# Swaps in a minibinder against a FabA/FabZ dehydratase

The target is beta-hydroxyacyl-(acyl-carrier-protein) dehydratase FabA/FabZ from Trichlorobacter.

Target sequence: MPFQCLVATLLNPDPTTYLPHRYPFVMLDQVLEQQPGSFARARYRTSAALQAYPQTLLVEAVAQLSGIAAVEQQGEGGFLAAVDQARFGRAPQLGETLEVTARIIKSFGRLCLVEGQVLVGDEELLHVTLTLGIGPL

Starting binder sequence: SNDAESKQLEAFLKEVKRLEKKFEKEGKLSKSELFGLKSIKVIMKAALKMAKAGNEEFSRYAEQIKEVYDYAKKLLEKIEKQ

Structure prediction before any mutation:
């Protein structure tokens, strides 16, 4: 993978740079790819601190990445307006590395429709469609 | 600007009407066309919800939003009945 492609894709690999301070729990370890206003990809390794991993946390991980994907300017953040559809696979197991993706499908004003996915290898654990609102932090 | 939202709504309506004509002529839409139509309906529904909650940005365009939403919804219902 070319080094310049990776550098050009990532603005800041630390996801806390992009998330509003009011999130009580960051579900992403590292942003791997970002195309502002369009797409983001991140990874998350499940934590030993959680003995069971509720599948609703997968939706939260996509929601957090959706804000990162949709935000084009510093000082903005996203709020989850709706979960429009969610298709769950199996729950993640302890120690698995999750790949999370979020793609902006359509925008209108401050609203973004986002398609998200959570994978472990080639296995899909979640496919979800969200509506996100963008505004000042 | 405000002009951008009105133009986007006009483009959405034009696309829904184009898809309606295609469906009437051919009896089907492609998978990506159906996905696009559903996406327009979903984001218009969210915009209507914001307008009803008093959000000024969306309230200003409420009639246009509703027109696009209603058209997309009616077309999807027609497709689902087939």
């Amino acid at each position: 993978m070319p080094f310049q492609c990776l550098v050009a894709t990532l603005l800041n690999p630390d996801p806390t740079t992009y998330l509003p301070h009011r999130y009580p729990f960051v579900m992403l370890d590292q942003v791997l790819e970002q195309q502002p206003g369009s797409f983001a990809r991140a990874r998350y390794r499940t934590s030993a601190a959680l003995q069971a991993y509720p599948q609703t946390l997968l939706v939260e991980a996509v929601a957090q990445l959706s804000g990162i994907a949709a935000v084009e300017q510093q000082g903005e953040g996203g709020f989850l307006a709706a979960v429009d559809q969610a298709r769950f696979g199996r729950a993640p197991q302890l120690g698995e590395t999750l790949e999370v993706t979020a793609r902006i499908i359509k925008s209108f004003g401050r609203l973004c429709l986002v398609e998200g996915q959570v994978l472990v290898g080639d296995e899909e654990l979640l496919h979800v469609t969200l509506t996100l609102g963008i505004g000042p932090l | 600007s405000n002009d951008a939202e009105s133009k986007q709504l006009e483009a959405f309506l034009k696309e829904v009407k184009r898809l309606e004509k295609k469906f009437e002529k051919e009896g089907k839409l492609s998978k990506s066309e159906l996905f696009g139509l559903k996406s327009i309906k979903v984001i218009m529904k969210a915009a209507l919800k914001m307008a009803k909650a008093g959000n000024e940005e969306f309230s200003r365009y409420a009639e246009q939003i509703k027109e696009v939403y209603d058209y997309a919804k009616k077309l999807l219902e027609k497709i689902e009945k087939q």

All structures and binding changes described here are computed predictions, not measurements.

## The surroundings of target F108

Were the binder to take on M44L/I65R, the predicted result would be a large loss of binding. In the starting design, which is the first template, M44 in helix 2 and I65 in helix 3 both lie against target F108. The candidate cannot be placed reliably on the target. Putting a charged arginine into this nonpolar cluster is a plausible cause, although the branched leucine may also fit poorly. The template is unchanged.

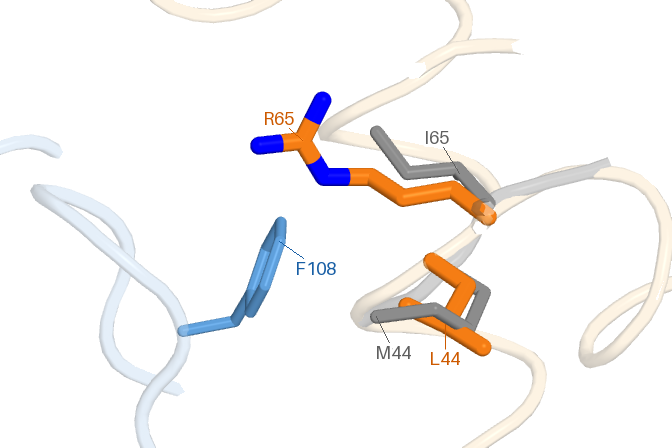
I65R and M44L near target F108, overlaid on the template's pose, with old side chains gray, new ones orange and target residues blue. Throughout, dashed lines are the polar contacts of just the one model drawn; the text follows the consensus of the predictions, so the two can differ.

Variant E5A/L9V/S39A/E57W is predicted to be a severely compromised binder. In helix 1, V9 keeps the contact with target F108, but A5 only grazes the ring that E5 rested against. In helix 2, A39 trades the serine's contact with target K106 for faint ones with I105, K106 and L113. In helix 3, W57 lies against target F108 and G109, giving up the glutamate's salt bridge to R110. Thinner packing and the lost charge pair may both contribute, and the swaps are dropped.

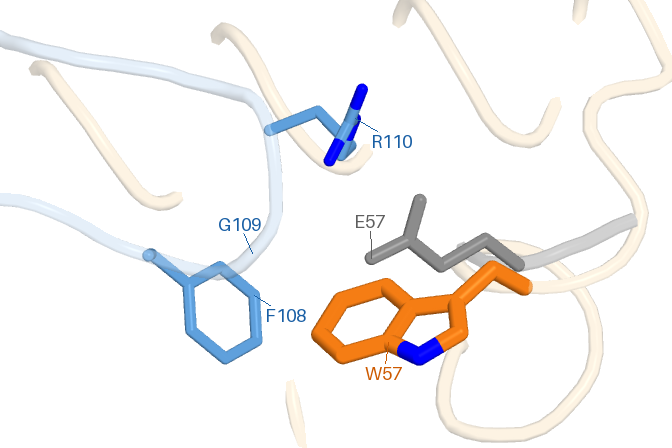
E57W with target F108, G109 and R110.

In the presence of E5Q/M50D/E57Q/F58S, modelled binding appears greatly diminished. In the template, E5 touches target F108, M50 touches L111, F58 touches both, and E57 pairs with R110. No dependable complex emerges for the candidate, which is discarded. Replacing two large hydrophobic side chains with aspartate and serine probably strips cover from a nonpolar patch, but that effect cannot be separated from neutralizing the two glutamates.

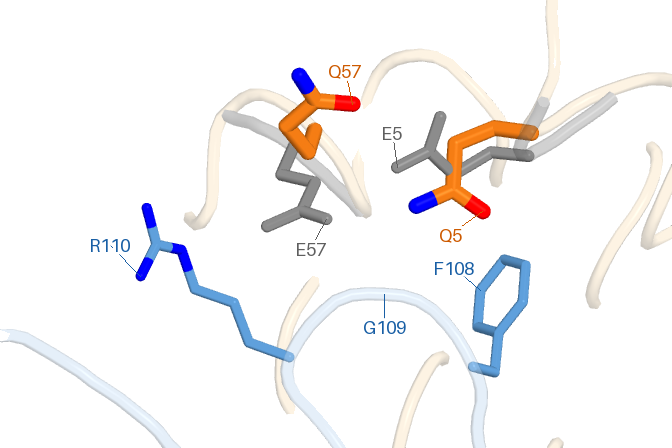
E5Q and E57Q overlaid on the template's pose, with target F108, G109 and R110.

Note on Q8E/I40A/I43K/I65L: predicted binding goes down sharply. Binder I43 normally sits against target K106, S107, F108, L111 and C112, while binder Q8 hydrogen-bonds to the S107 backbone, I40 meets K106 and I65 meets F108. The candidate has no trustworthy placement and is set aside. A lysine in so enclosed a position could be costly, as could a glutamate side chain unable to donate a hydrogen bond, but neither is tested alone.

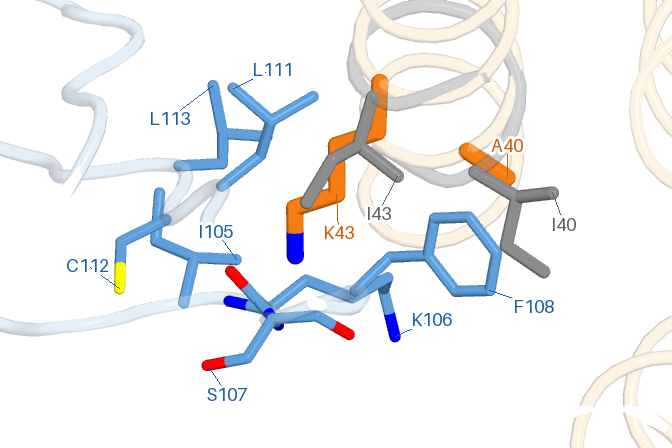
I43K and I40A overlaid on the template's pose, with target I105 to F108 and L111 to L113.

Taken on its own, E5I appears to disfavor binding in the prediction. Isoleucine contacts target F108 as the glutamate does, and binder Q8 even gains a hydrogen bond to the backbone of target G109. The contacts therefore do not explain the decline. A more hydrophobic neighbor for an aromatic ring is not automatically an advantage, and the template keeps E5.

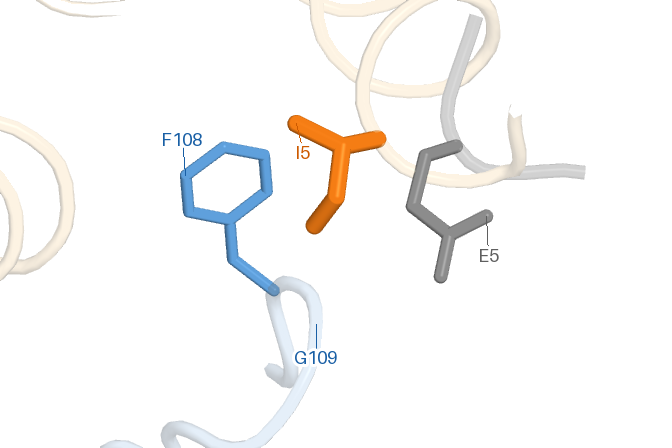
E5I with target F108 and G109.

## Helix 2 and the margins of the site

In this binder, A4P/V42A boosts predicted binding. Position 4, early in helix 1, has no lasting contact with the target as either residue. In helix 2, A42 meets target D84 and L113 just as valine does. Alanine may sit more easily against these strand residues and generally suits a helix better, while proline is often tolerated near a helix start. Neither swap can be credited separately, and both enter the template.

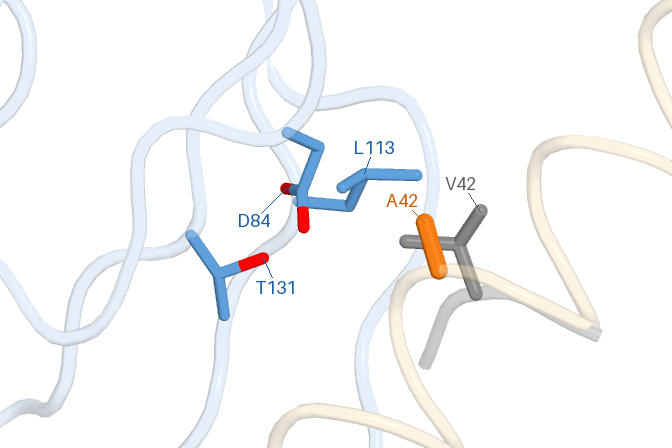
V42A with target D84, L113 and T131.

Were the binder to take on F35K, the expected result would be an improvement in binding. The helix 2 phenylalanine lies against target I105 and E115, whereas the lysine forms a salt bridge with E115. Elsewhere, binder F58 gains a contact with target R110. A flexible, positive side chain probably suits the neighborhood of this carboxylate better than an aromatic ring does. K35 is carried forward.

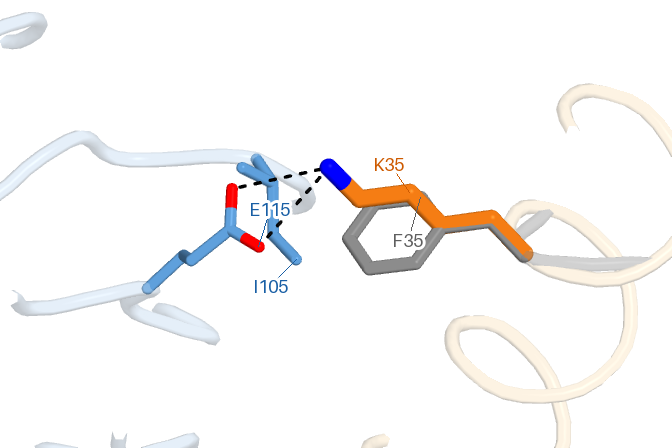
F35K with target I105 and E115, the previous binder overlaid on the new pose.

Variant E10K behaves in the prediction as a binder equivalent to the template. Neither residue at this helix 1 position holds a contact with the target, which may be why reversing the charge matters little. The contact between binder F58 and target R110 disappears without evident cost. E10 is retained.

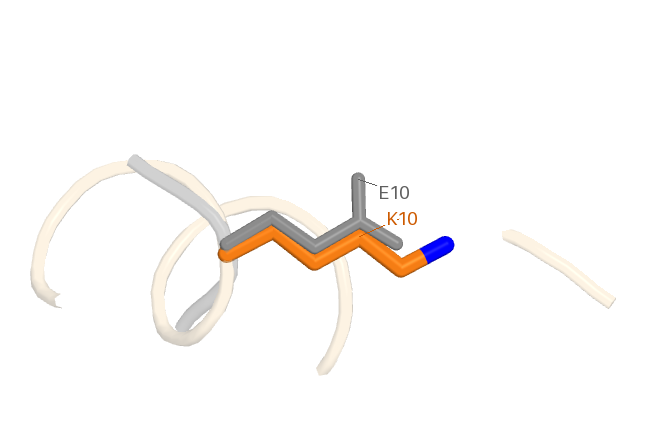
E10K, with no target residue near enough to be shown.

In the presence of L9S/K35R/K45R/N55V, computed binding appears enhanced. Binder S9 only brushes target F108, which the leucine lay against, and R35 loses the lysine's salt bridge to target E115 without finding another partner. R45 in helix 2 comes just within reach of target D84, while loop position 55 remains marginally in touch with target R110. Binder Q8 adds a hydrogen bond to the target G109 backbone, but that bond also appears with E5I, so it is no guarantee of a gain. The contacts do not readily explain this result. All four swaps pass into the template together.

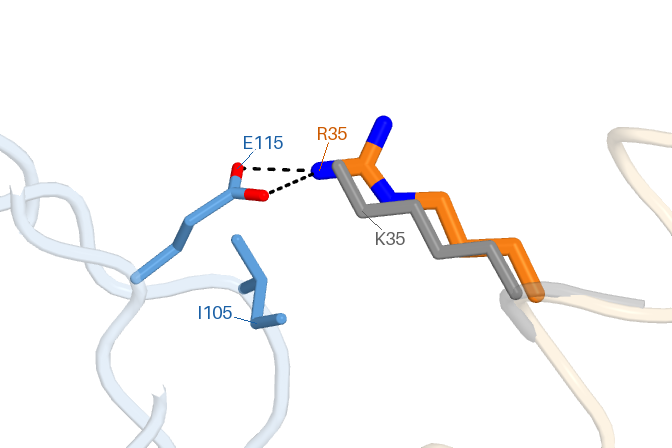
K35R with target I105 and E115.

## Across from target K106 to R110

Note on F12Y/I40W/A42R/A47F: modelled binding falls steeply. In the template, F12 touches target K106 and F108, I40 touches K106, A42 touches D84 and L113, and A47 touches F108. Every swap enlarges a side chain that already reaches the target, so crowding is a reasonable inference. No credible bound arrangement is available to show where it might occur, and the candidate is rejected.

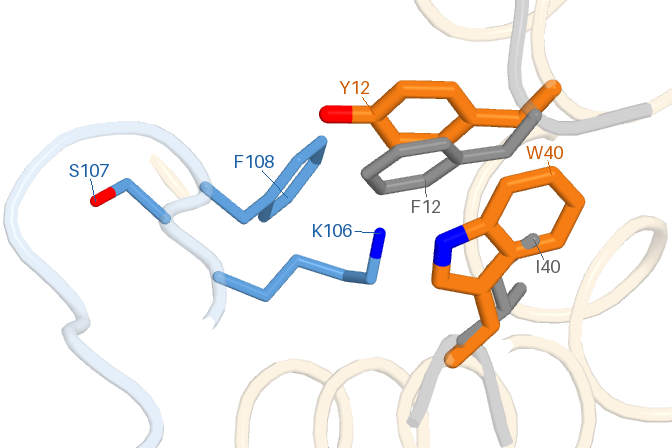
F12Y and I40W overlaid on the template's pose, with target K106, S107 and F108.

Taken on its own, E57D is predicted to be binding-neutral. Aspartate is one methylene shorter than glutamate, yet it still forms the salt bridge from helix 3 to target R110. The long arginine, which sits in a loop, can presumably accommodate the difference. The template keeps E57.

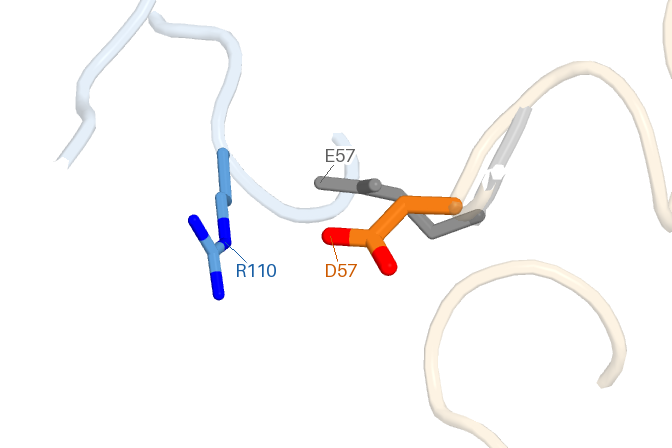
E57D with target R110, the previous binder overlaid on the new pose.

In this binder, F12W/A46P does not appreciably alter predicted binding. W12 in helix 1 meets target K106 and F108 as phenylalanine does, and P46 in helix 2 adds target A82 to the alanine's contact with T131. Binder E57 gains packing against target R110, but Q8 loses both hydrogen bonds to the target backbone and I43 loses touch with target C112. These gains and losses may offset each other. Neither swap is adopted.

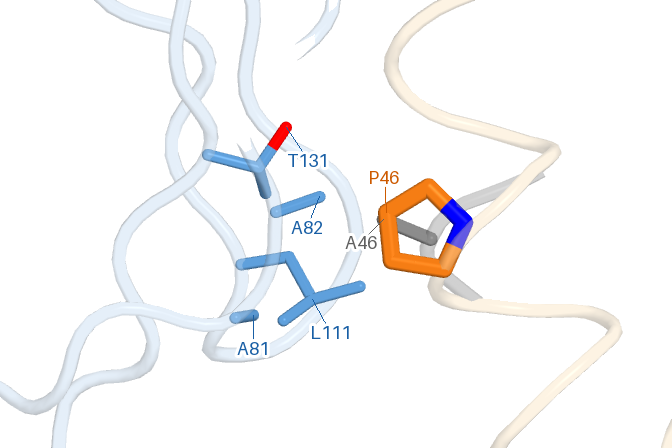
A46P with target A81, A82, L111 and T131.

Were the binder to take on Q8D/R45Y/A47H/E57P, the computed result would be a major loss of binding. The template uses Q8 to bond to the backbone of target S107 and G109, A47 to meet F108 and E57 to pair with R110, while R45 only skims D84. The candidate's position on the target is unresolved. Aspartate is a poor stand-in for the glutamine amide, histidine may crowd F108, and proline cannot form a salt bridge, so several causes are possible. The template stands.

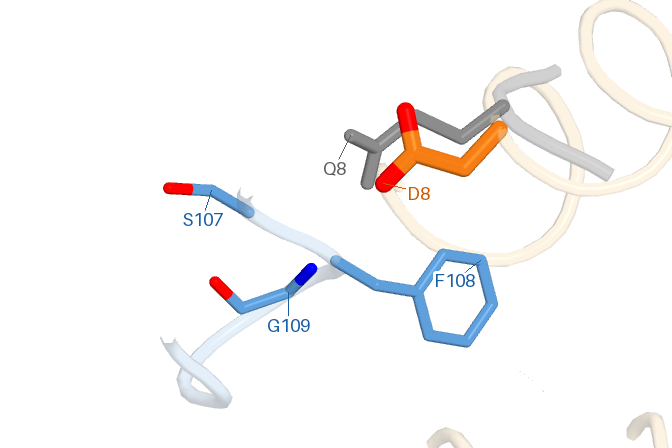
Q8D overlaid on the template's pose, with target S107, F108 and G109.

## Along binder helices 1 and 2

Variant E20K is modelled as a binder on a par with the template. This helix 1 position makes no persistent contact with the target before or after the swap. As at binder position 10, charge away from the contact surface seems to matter little. E20 stays.

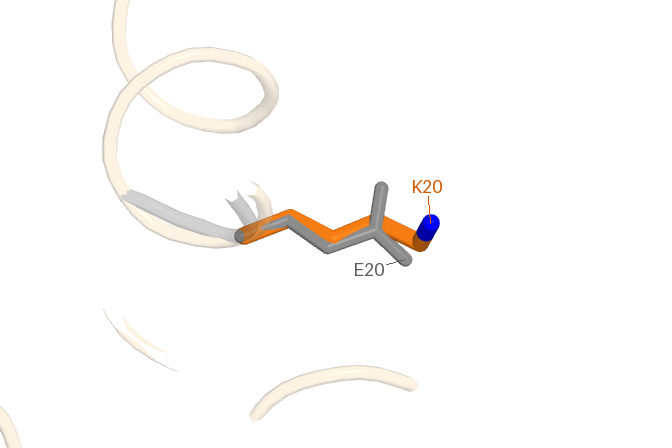
E20K, with the previous binder overlaid on the new pose and no target residue near enough to be shown.

In the presence of E5T/Q8L/R35K/R45Y, predicted binding appears strongly diminished. Binder E5 and Q8 both touch target F108 in the template, whereas R35 and R45 make little or no contact. The candidate cannot be positioned with confidence and is not kept. A leucine side chain cannot reproduce the glutamine's hydrogen bonds to target S107 and G109, and threonine is beta-branched like the isoleucine tried at position 5. The helix 1 swaps are thus plausible causes, though the other two are not excluded.

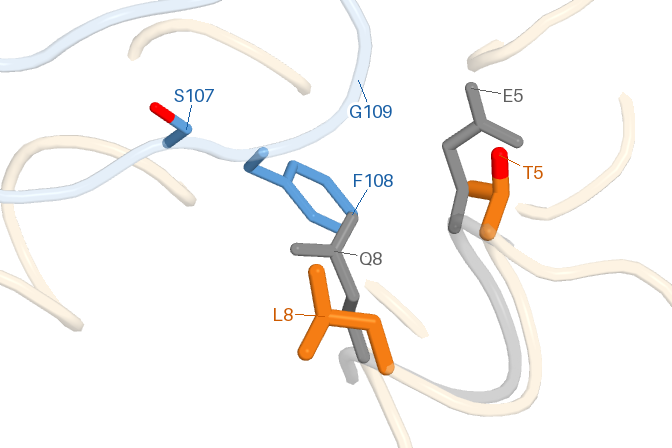
Q8L and E5T with target S107, F108 and G109.

Note on G36T: expected binding stays put. Glycine and threonine at this helix 2 position each make only a glancing contact with target K106. There seems to be room for the added side chain, but it gains no new interaction, and G36 remains.

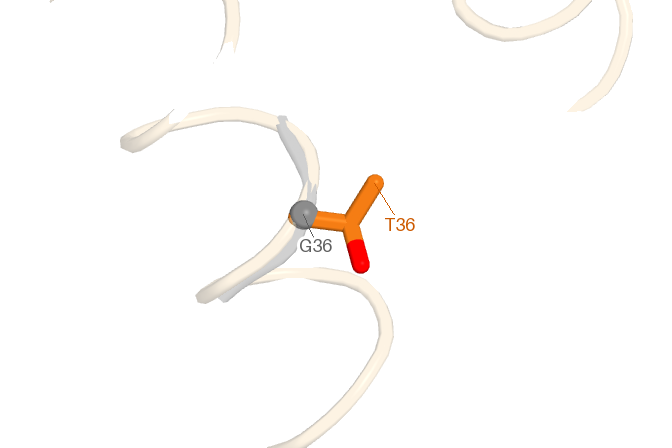
G36T, with no target residue close enough to be drawn.

Taken on its own, E15D appears to be neutral for modelled binding. The swap shortens a helix 1 side chain while preserving its charge, and neither form engages the target consistently. Aspartate's lower preference for helices has no evident effect here. The template retains E15.

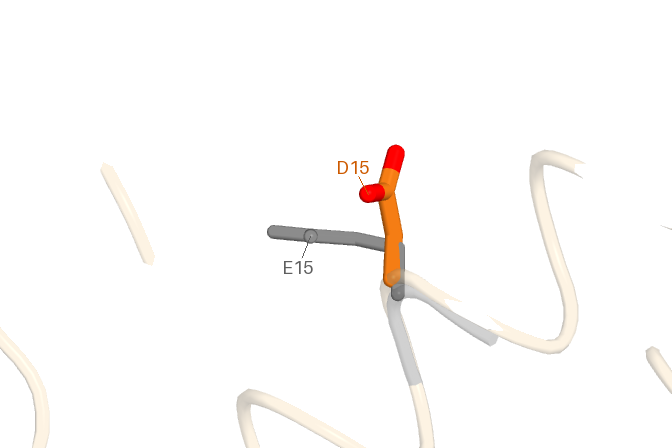
E15D, with no target residue within drawing range.

In this binder, A46P leaves predicted binding essentially unaltered. Proline again touches target A82 as well as T131, without a clear benefit, so A46 is kept. The hydrogen bonds of binder Q8 survive this time, which suggests that their loss in F12W/A46P arises from the tryptophan or from the combination.

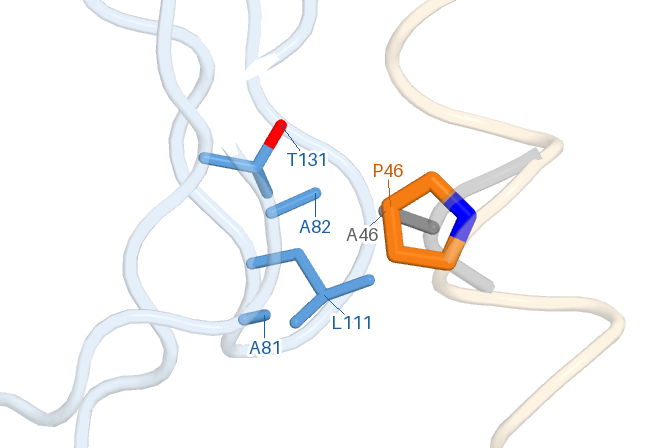
A46P with target A81, A82, L111 and T131.

## The interface as a whole

The best design is the template reached with L9S/K35R/K45R/N55V. It differs from the start by A4P/L9S/F35R/V42A/K45R/N55V and is predicted to bind far better, with a confidently modelled interface.

Final binder sequence: SNDPESKQSEAFLKEVKRLEKKFEKEGKLSKSELRGLKSIKAIMRAALKMAKAGVEEFSRYAEQIKEVYDYAKKLLEKIEKQ

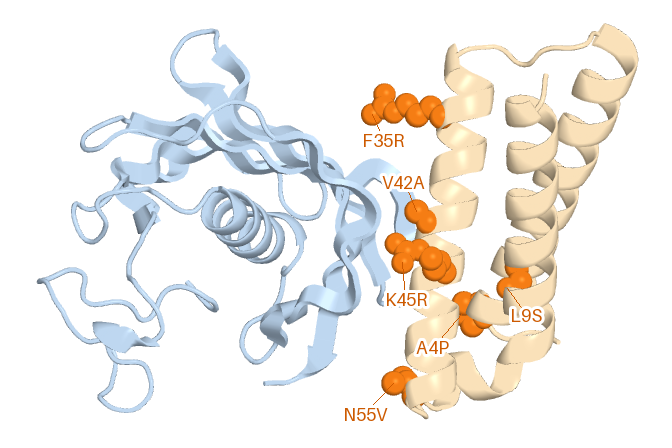
The final complex, with the target pale blue, the binder pale orange and side chains that differ from the start as orange spheres.

The predictions favor a binder that surrounds target F108 from all three helices, using nonpolar F12, I43, M44, A47, F58 and I65 together with E5 and Q8. Binder I43 also spans target K106, S107 and L111 to L113, and binder M50 covers target F79 and L111. The favored polar contacts are an amide at binder position 8 for the S107 and G109 backbone, and an acid of either length at 57 for R110. Binder K49, which is never varied, adds a hydrogen bond to the target A81 backbone.

Single swaps favor glutamate over isoleucine at binder position 5 and lysine over phenylalanine at 35, although the final R35 does without the salt bridge to target E115. A small residue at 42 is supported only in combination with another swap. The predictions argue against putting charge into the nonpolar cluster, enlarging several contact residues at once, or removing the amide at 8 or the acid at 57. These warnings all come from grouped swaps, so the share of each position remains uncertain.